Designing a nanobody against Nup50

A histidine sits in a loop of the nuclear pore complex protein Nup50, just past an asparagine, a leucine and a glycine. This loop and the strands nearby form the site for our nanobody. Every structure and outcome here comes from computational prediction, and real binding may differ.

Target sequence: MEREETDEPPKVDVKEVKEDDAFYSKKCKLFYKKDSEFKEKGVGTLHLKKSNDDKVQLLIRADTNLGHILLNILLQASLHVSRLGKNNVMVVCVPNPPVDEKNPSSPVPLLIRVKTSEDADQLHQLLEEKKA

Starting nanobody: QVQLQESGGGLVQAGGSLRLSCAASGRNFRILMMGWFRQAPGKEREFVAAVEWSSGSTYNADSVKGRFTISRDNAKNTVSLQMNSLKPEDTAVYYCAADAQSPDSYEPREYWGQGTQVTVSS

Backbone model:
């Protein structure tokens, strides 16, 4: 966190916006495809949570004190999930929040980058397993 | 860069009300989330309330649920905190925070105001 010097208060760790009911969590970086290249959307933590509809929610929140939402979707059986490169998992979905306000209902390829290829394998397998 | 300016703090009797406001300013920025934290003397800073900018979804700490209401004004890049039924334990410096994206940064950043004092007397 950037902070202004002088009498500013010390940084404190506040966790009121959190995902205590997630059954899987993993640090990641999220990218979205625009103009034939992947653009960085942010760094955060991916959570998988059970929703009330027997579906699994995929939620990525930024690593900030407020934790703004980078991605919030429900896994569906039709969701395209695949590996790309060493440590990325690609999903194609209608992103929420939208990345293109002019075409908010259009599917967009997203990359979820994790630390290791083993983590990417685990995430890929888990997403395939949990989509309904 | 994005700058946050709080207003509306002050002294109030227990049971009273105050409304805090925080305006975000800067060049070519987009707010993703805004909210309030507070820090009482000798205590750690704690979360109070926040609003997700695109959806309008709100979050409140349990300690203020039912008494504080956060709201936003998209056109003015302003978040407000209506504080009702104030108690002496609500006495603190209240800080505005924002997650915002500017064109000079390739990822969103966390911004903080300088704080506004709220004092609730018995």
């Amino acid at each position: 966190m950037e902070r202004e010097e002088t009498d500013e208060p010390p940084k404190v760790d506040v966790k009121e916006v959190k995902e205590d009911d997630a059954f899987y969590s993993k640090k990641c970086k999220l990218f979205y495809k625009k103009d034939s290249e992947f653009k960085e959307k942010g760094v955060g933590t991916l959570h998988l949570k059970k929703s009330n509809d027997d579906k699994v929610q995929l939620l990525i929140r930024a690593d900030t004190n407020l934790g703004h939402i980078l991605l919030n979707i429900l896994l569906q059986a039709s969701l395209h999930v695949s590996r790309l490169g060493k440590n990325n998992v690609m999903v194609v979905c209608v992103p929420n929040p939208p990345v293109d306000e002019k075409n908010p209902s259009s599917p967009v390829p997203l990359l979820i980058r994790v630390k290791t290829s083993e983590d990417a394998d685990q995430l890929h397998q888990l997403l395939e397993e949990k989509k309904a | 860069q994005v700058q946050l300016q709080e207003s509306g703090g002050g002294l109030v009797q227990a049971g009273g009300s105050l409304r805090l406001s925080c305006a975000a300013s800067g060049r070519n920025f987009r707010i993703l989330m805004m909210g309030w934290f507070r820090q009482a003397p000798g205590k750690e800073r704690e979360f109070v309330a926040a609003v997700e900018w695109s959806s309008g979804s709100t979050y409140n700490a349990d300690s203020v649920k039912g008494r504080f209401t956060i709201s936003r004004d998209n056109a003015k890049n302003t978040v407000s905190l209506q504080m009702n039924s104030l108690k002496p334990e609500d006495t603190a410096v209240y800080y505005c925070a924002a997650d915002a994206q500017s064109p000079d940064s390739y990822e969103p950043r966390e911004y903080w105001g300088q704080g506004t004092q709220v004092t609730v007397s018995s």

Numbering runs sequentially along each chain, without an antibody scheme. Mutations are always in the binder, and each variant is compared with the reference, the best design so far.

1. Problem: Does p.Ser105Asn + p.Glu107Val reduce predicted binding? Solution: No, it increases it, and this becomes the reference. In CDR3, Glu107 sits near the target's like-charged Glu40, whereas valine packs against it in a shifted pose. Relief of repulsion is a plausible cause, since position 105 makes no steady contact either way.

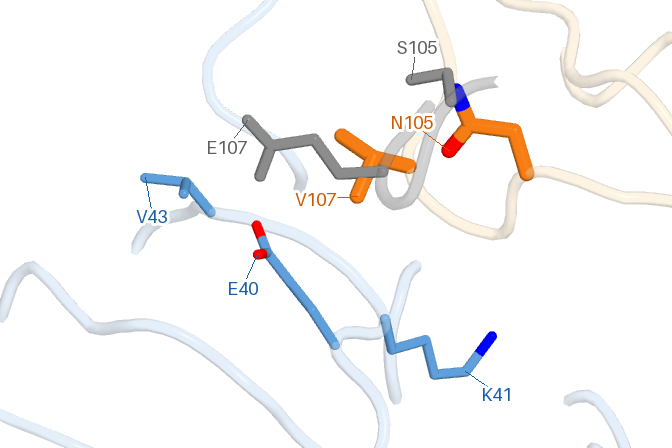
Close-up of p.Ser105Asn + p.Glu107Val with target Glu40, Lys41 and Val43, showing old side chains in gray, new in orange and target residues in blue. In every panel, a dashed line is a polar contact in that particular model; some don't hold up in repeat predictions, and the text doesn't count them.

2. Problem: Is p.Met33Glu + p.Tyr106Ile a good or bad idea? Solution: Bad; predicted affinity drops sharply. In CDR1, Met33 packs against target Leu66 and His68. Glutamate keeps Leu66 and forms a salt bridge with target Lys18, but leaves His68 as the pose shifts. Isoleucine at 106 loses most of tyrosine's light contacts. The new salt bridge apparently cannot compensate.

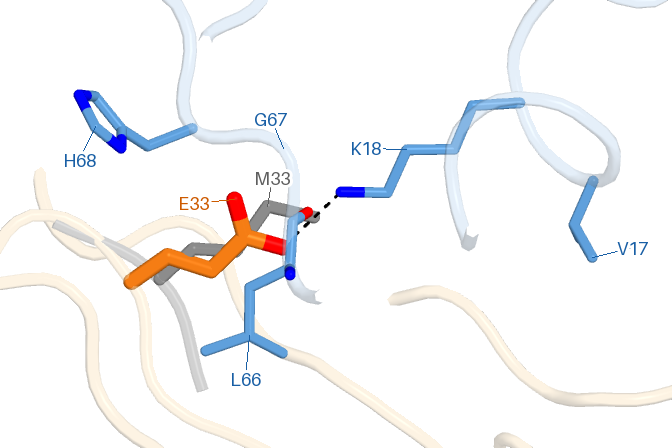
p.Met33Glu with target Lys18, Leu66 and His68.

3. Problem: Is p.Glu52Met + p.Ala98Thr predicted to strengthen or weaken binding? Solution: To weaken it. In CDR2, methionine keeps Glu52's packing against target Ile69 but cannot form its salt bridge to Arg61. The binder shifts, losing contacts with target Glu16 and Val17. Position 98 only grazes target Leu66 either way, so the change at 52 seems likelier to matter.

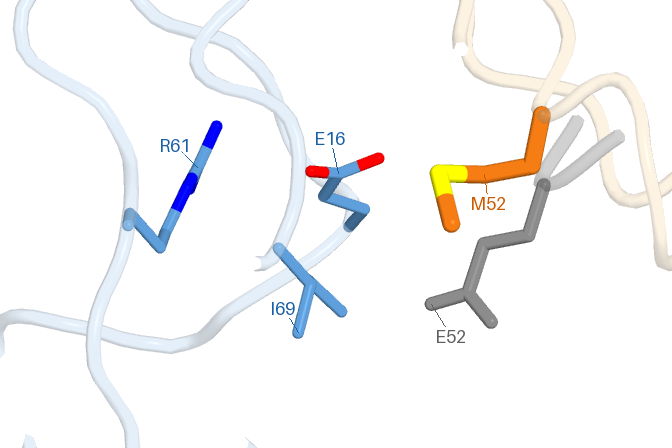
p.Glu52Met with target Glu16, Arg61 and Ile69.

4. Problem: Which way, if any, does p.Leu32Ala + p.Tyr59Arg move predicted binding? Solution: Upward, giving a new reference. Ala32 still packs against target His68. In CDR2, Arg59 keeps tyrosine's contact with target Val17 and trades a hydrogen bond to Arg61 for one to the Leu66 backbone. In the shifted pose, binder Glu52 exchanges its salt bridge for a hydrogen bond to the Ile69 backbone. These bonds may outweigh placing two arginines close together.

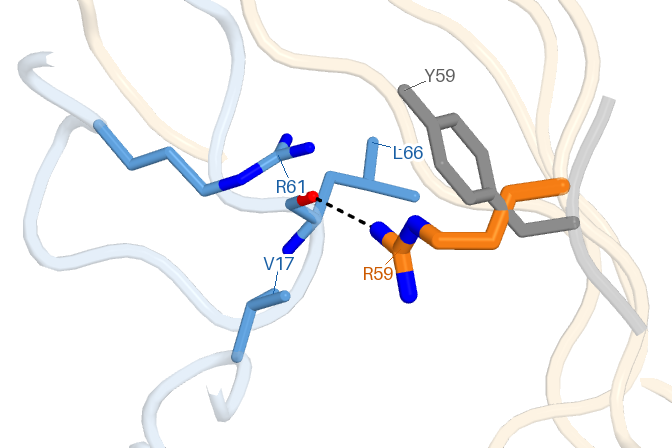
p.Tyr59Arg with target Val17, Arg61 and Leu66.

5. Problem: Is modelled binding better after p.Glu52Leu + p.Ala98Val? Solution: No, it is worse. Leucine packs against target Ile69 but loses glutamate's backbone hydrogen bond and His68 contact. Position 98 still just brushes target Leu66. Again, a purely hydrophobic side chain seems a poor substitute at 52.

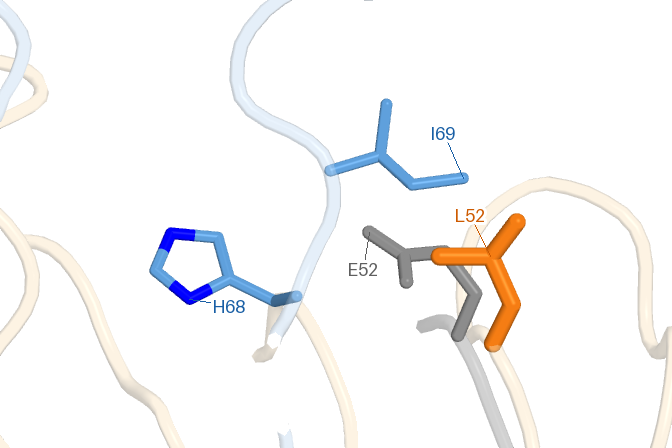
p.Glu52Leu with target His68 and Ile69.

6. Problem: The claim is that p.Met33Leu + p.Ala97Arg beats the reference. Agree? Solution: Disagree; predicted binding is far worse, and the model cannot place the binder reliably. In the reference, both Met33 and CDR3's Ala97 touch target Leu66. A long, charged arginine may not fit there, though the leucine could contribute too.

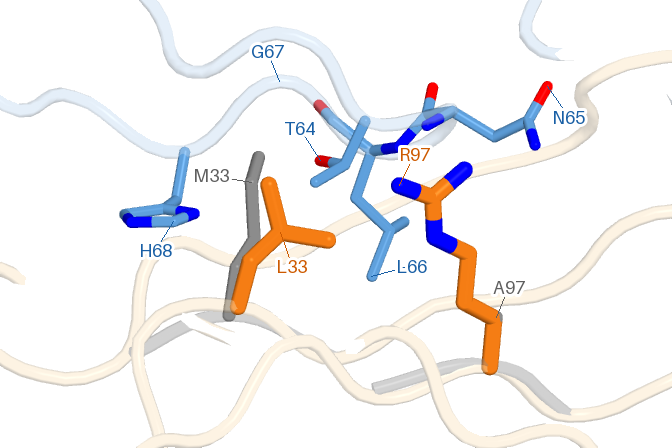
p.Met33Leu + p.Ala97Arg overlaid on the reference pose, with target Asn65, Leu66 and His68.

7. Problem: Does p.Gly35Ile + p.Asp99Asn reduce predicted binding? Solution: Yes, severely, leaving no trustworthy pose. CDR3's Asp99 hydrogen bonds to target Thr64 and His68 and packs against Leu66. Asparagine removes the charge and turns an acceptor into a donor, while isoleucine adds bulk where Gly35 skims Leu66. Either could disrupt the fit.

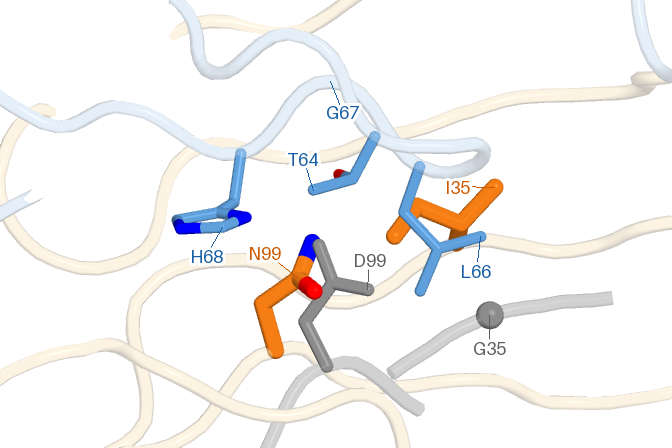
p.Gly35Ile + p.Asp99Asn with target Thr64, Leu66 and His68.

8. Problem: Is p.Pro108Thr + p.Glu110Asp a good or bad idea? Solution: Bad; predicted binding falls. Threonine retains proline's contact with target His68, and aspartate retains glutamate's hydrogen bonds to Asn65. Binder Val107 loses target Glu40, but new contacts appear elsewhere, so the contacts offer no clear explanation.

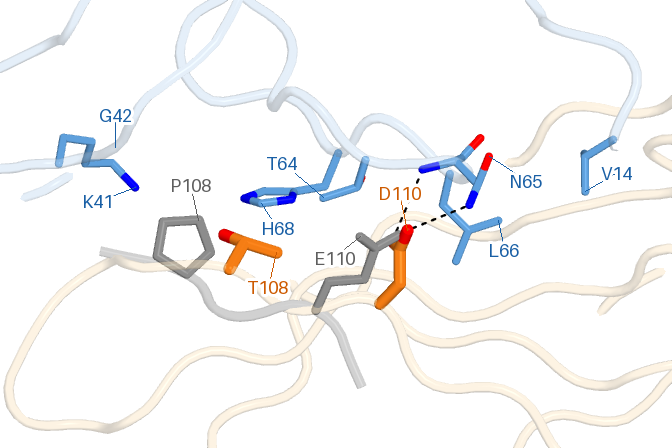
p.Pro108Thr + p.Glu110Asp with target Thr64, Asn65 and His68.

9. Problem: Should p.Glu52Leu + p.Asp99Glu strengthen or weaken binding? Solution: It is predicted to weaken it greatly, with no dependable pose. Leu52 costs less in variant 5, which casts suspicion on Glu99. Its extra methylene may push the carboxylate out of position for target Thr64 and His68.

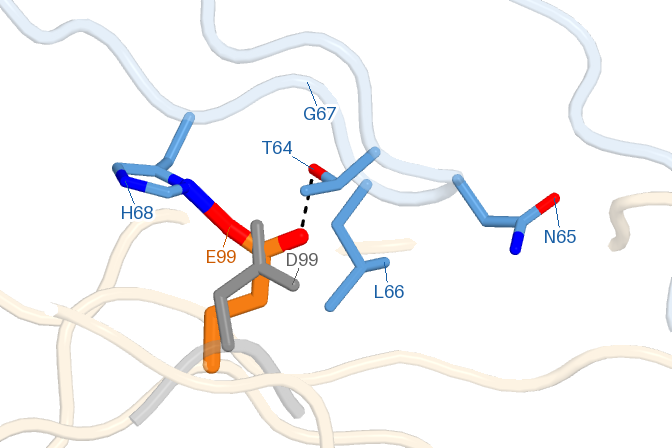
p.Asp99Glu with target Thr64, Leu66 and His68.

10. Problem: In what direction does p.Gly35Asn + p.Tyr106Glu move predicted binding? Solution: Steeply downward, and the placement becomes uncertain. Asparagine may crowd target Leu66, while glutamate removes the ring that binder Tyr106 rests against target Tyr32 and Lys41. Their effects cannot be separated.

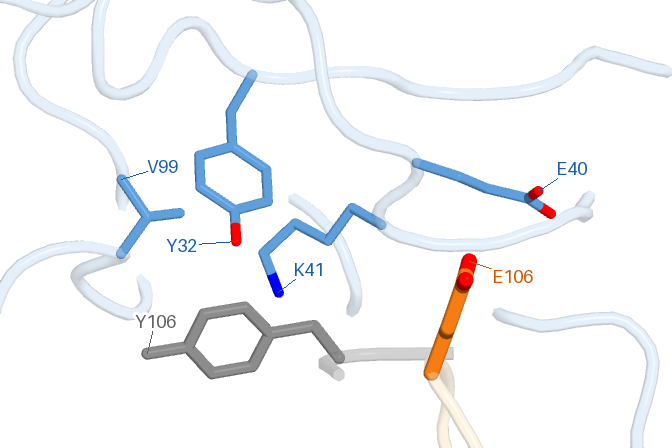
p.Tyr106Glu overlaid on the reference pose, with target Tyr32, Glu40 and Lys41.

11. Problem: Is computed binding better after p.Met33Ala + p.Gln101Glu? Solution: Yes, and both mutations enter the reference. Ala33 keeps methionine's contact with target His68 but releases Leu66. Binder position 101 goes from grazing His68 to having no steady contact. Lost contacts do not explain a gain, though a smaller residue at 33 may ease crowding.

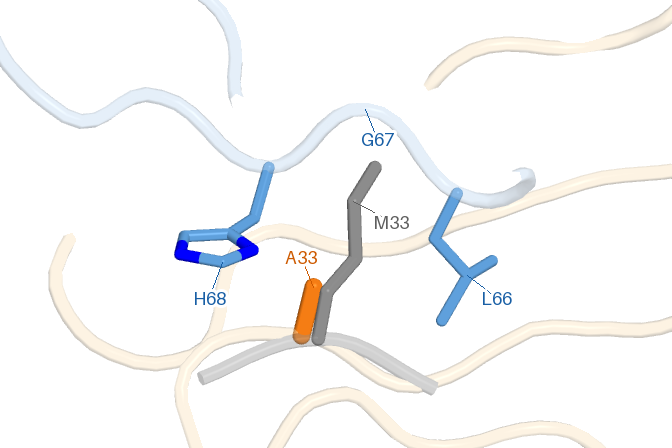
p.Met33Ala with target Leu66, Gly67 and His68.

12. Problem: Suppose we claim that p.Ala32Leu + p.Pro108Ala binds better. Agree? Solution: Disagree; the prediction is about equal, so the reference stays. Either residue at 32 packs against target His68, while Ala108 has only a faint version of proline's contact with it. Both positions seem tolerant, unless the effects cancel.

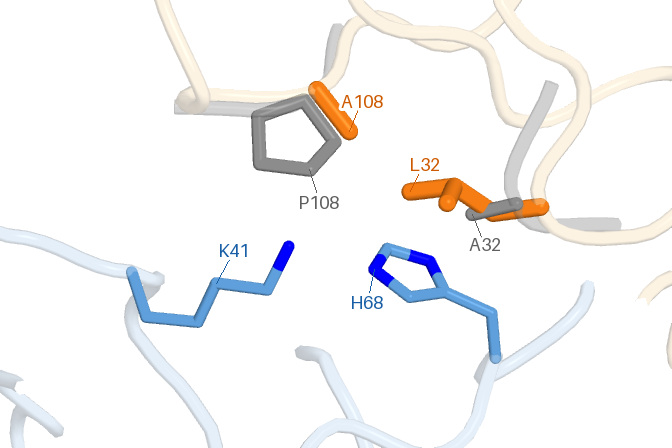
p.Ala32Leu + p.Pro108Ala with target Lys41 and His68.

13. Problem: Does p.Ala33Met + p.Arg59Tyr reduce predicted binding? Solution: Yes, by a lot. Methionine regains target Leu66 and tyrosine hydrogen bonds to Arg61, but arginine's Val17 packing and Leu66 backbone bond disappear. Reversing both together suggests that at least one of Ala33 and Arg59 matters.

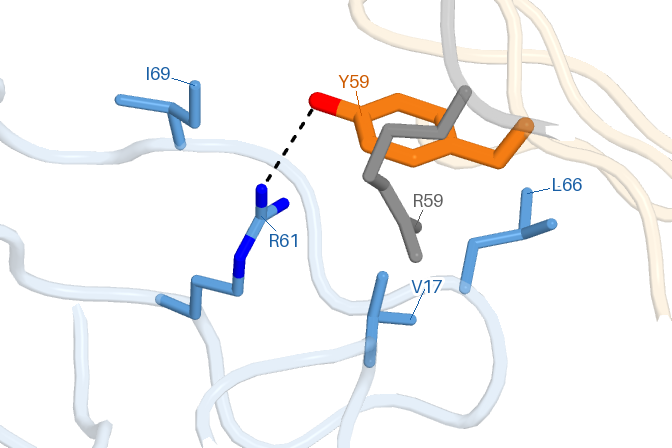
p.Arg59Tyr with target Val17, Arg61 and Leu66.

14. Problem: Is p.Arg59Tyr + p.Asp99Ile a good or bad idea? Solution: Bad; predicted affinity collapses and no convincing pose emerges. Isoleucine cannot make aspartate's hydrogen bonds to target Thr64 and His68, which probably compounds the loss of binder Arg59.

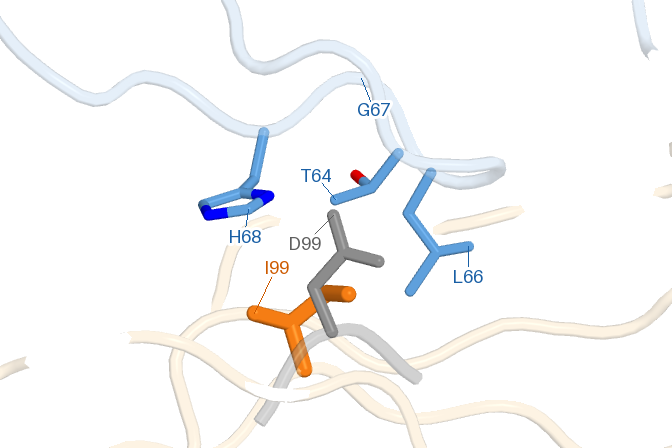
p.Asp99Ile with target Thr64, Leu66 and His68.

15. Problem: Is p.Arg59Tyr + p.Pro108Ala expected to strengthen or weaken binding? Solution: To weaken it. The pose shifts, tyrosine again gives up target Val17 and the Leu66 backbone for Arg61, and Ala108 hardly reaches His68. Since variant 12 tolerates Ala108, losing arginine is the likelier cause.

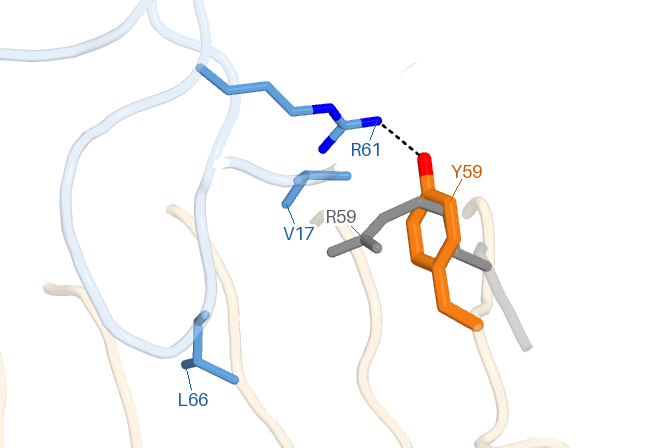
p.Arg59Tyr with target Val17, Arg61 and Leu66.

16. Problem: Where does p.Ala32Tyr + p.Arg59Lys take predicted binding? Solution: Downward. The binder's new Tyr32 keeps target His68 and hydrogen bonds to Lys41 in a shifted pose. Lys59, however, only brushes target Glu16, losing arginine's hold on Val17 and Leu66. Positive charge alone seems insufficient at 59, although the tyrosine may be what moves the binder.

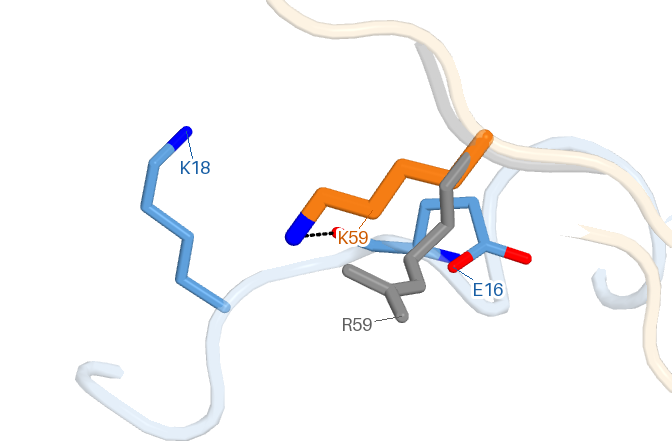
p.Arg59Lys, with the reference overlaid on the variant's pose, beside target Glu16 and Lys18.

17. Problem: Is predicted binding better after p.Glu52Trp + p.Pro108Gln? Solution: No, it is much worse. Tryptophan trades target Ile69 for a hydrogen bond to the Leu66 backbone, and glutamine adds one to His68. The pose shifts, and binder Arg59 loses both Val17 and its own bond to Leu66. The bulky ring may be displacing it.

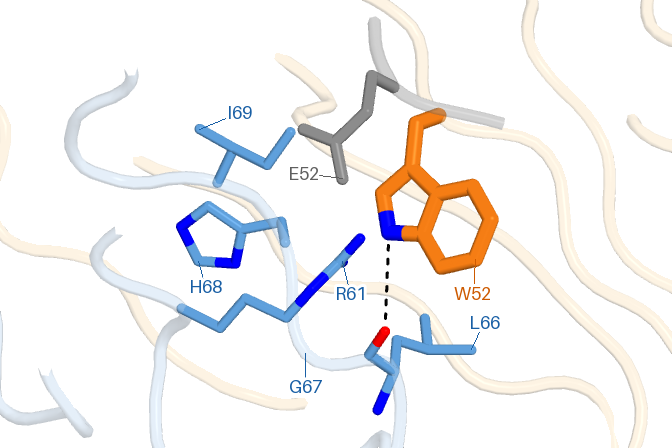
p.Glu52Trp with target Leu66, His68 and Ile69.

The best design overall is variant 11, carrying p.Leu32Ala + p.Met33Ala + p.Tyr59Arg + p.Gln101Glu + p.Ser105Asn + p.Glu107Val. It is predicted to bind far better than the start, with a confidently modelled interface.

Final nanobody: QVQLQESGGGLVQAGGSLRLSCAASGRNFRIAAMGWFRQAPGKEREFVAAVEWSSGSTRNADSVKGRFTISRDNAKNTVSLQMNSLKPEDTAVYYCAADAESPDNYVPREYWGQGTQVTVSS

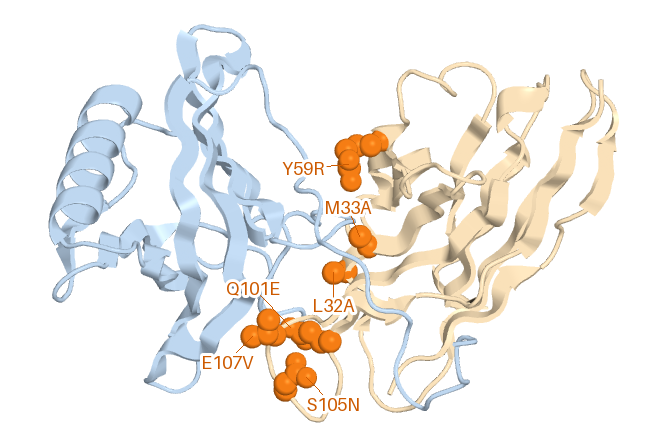
The final complex, with the target pale blue, the binder pale orange and side chains that differ from the start as orange spheres.

The predictions favor a binder built around the target's loop from Thr64 to Ile69. Binder Asp99 supplies a short carboxylate for Thr64 and His68, Glu52 and Arg59 supply polar groups for the loop's backbone, and Glu110 hydrogen bonds to Asn65. Around them, binder Phe37, Ala97 and Trp112 pack against Asn65 or Leu66, while Ala32, Ala33 and Pro108 touch His68. A small residue at 33 and an uncharged one at 107, facing target Glu40, also appear favorable.

Because the mutations come in pairs, these preferences remain inferences. The predictions argue against replacing binder Asp99, Arg59 or Tyr106, putting hydrophobic residues at 52, or adding bulk at 35 and 97 beside target Leu66. They also caution against accepting a new hydrogen bond or salt bridge that costs the binder its existing hold on the loop.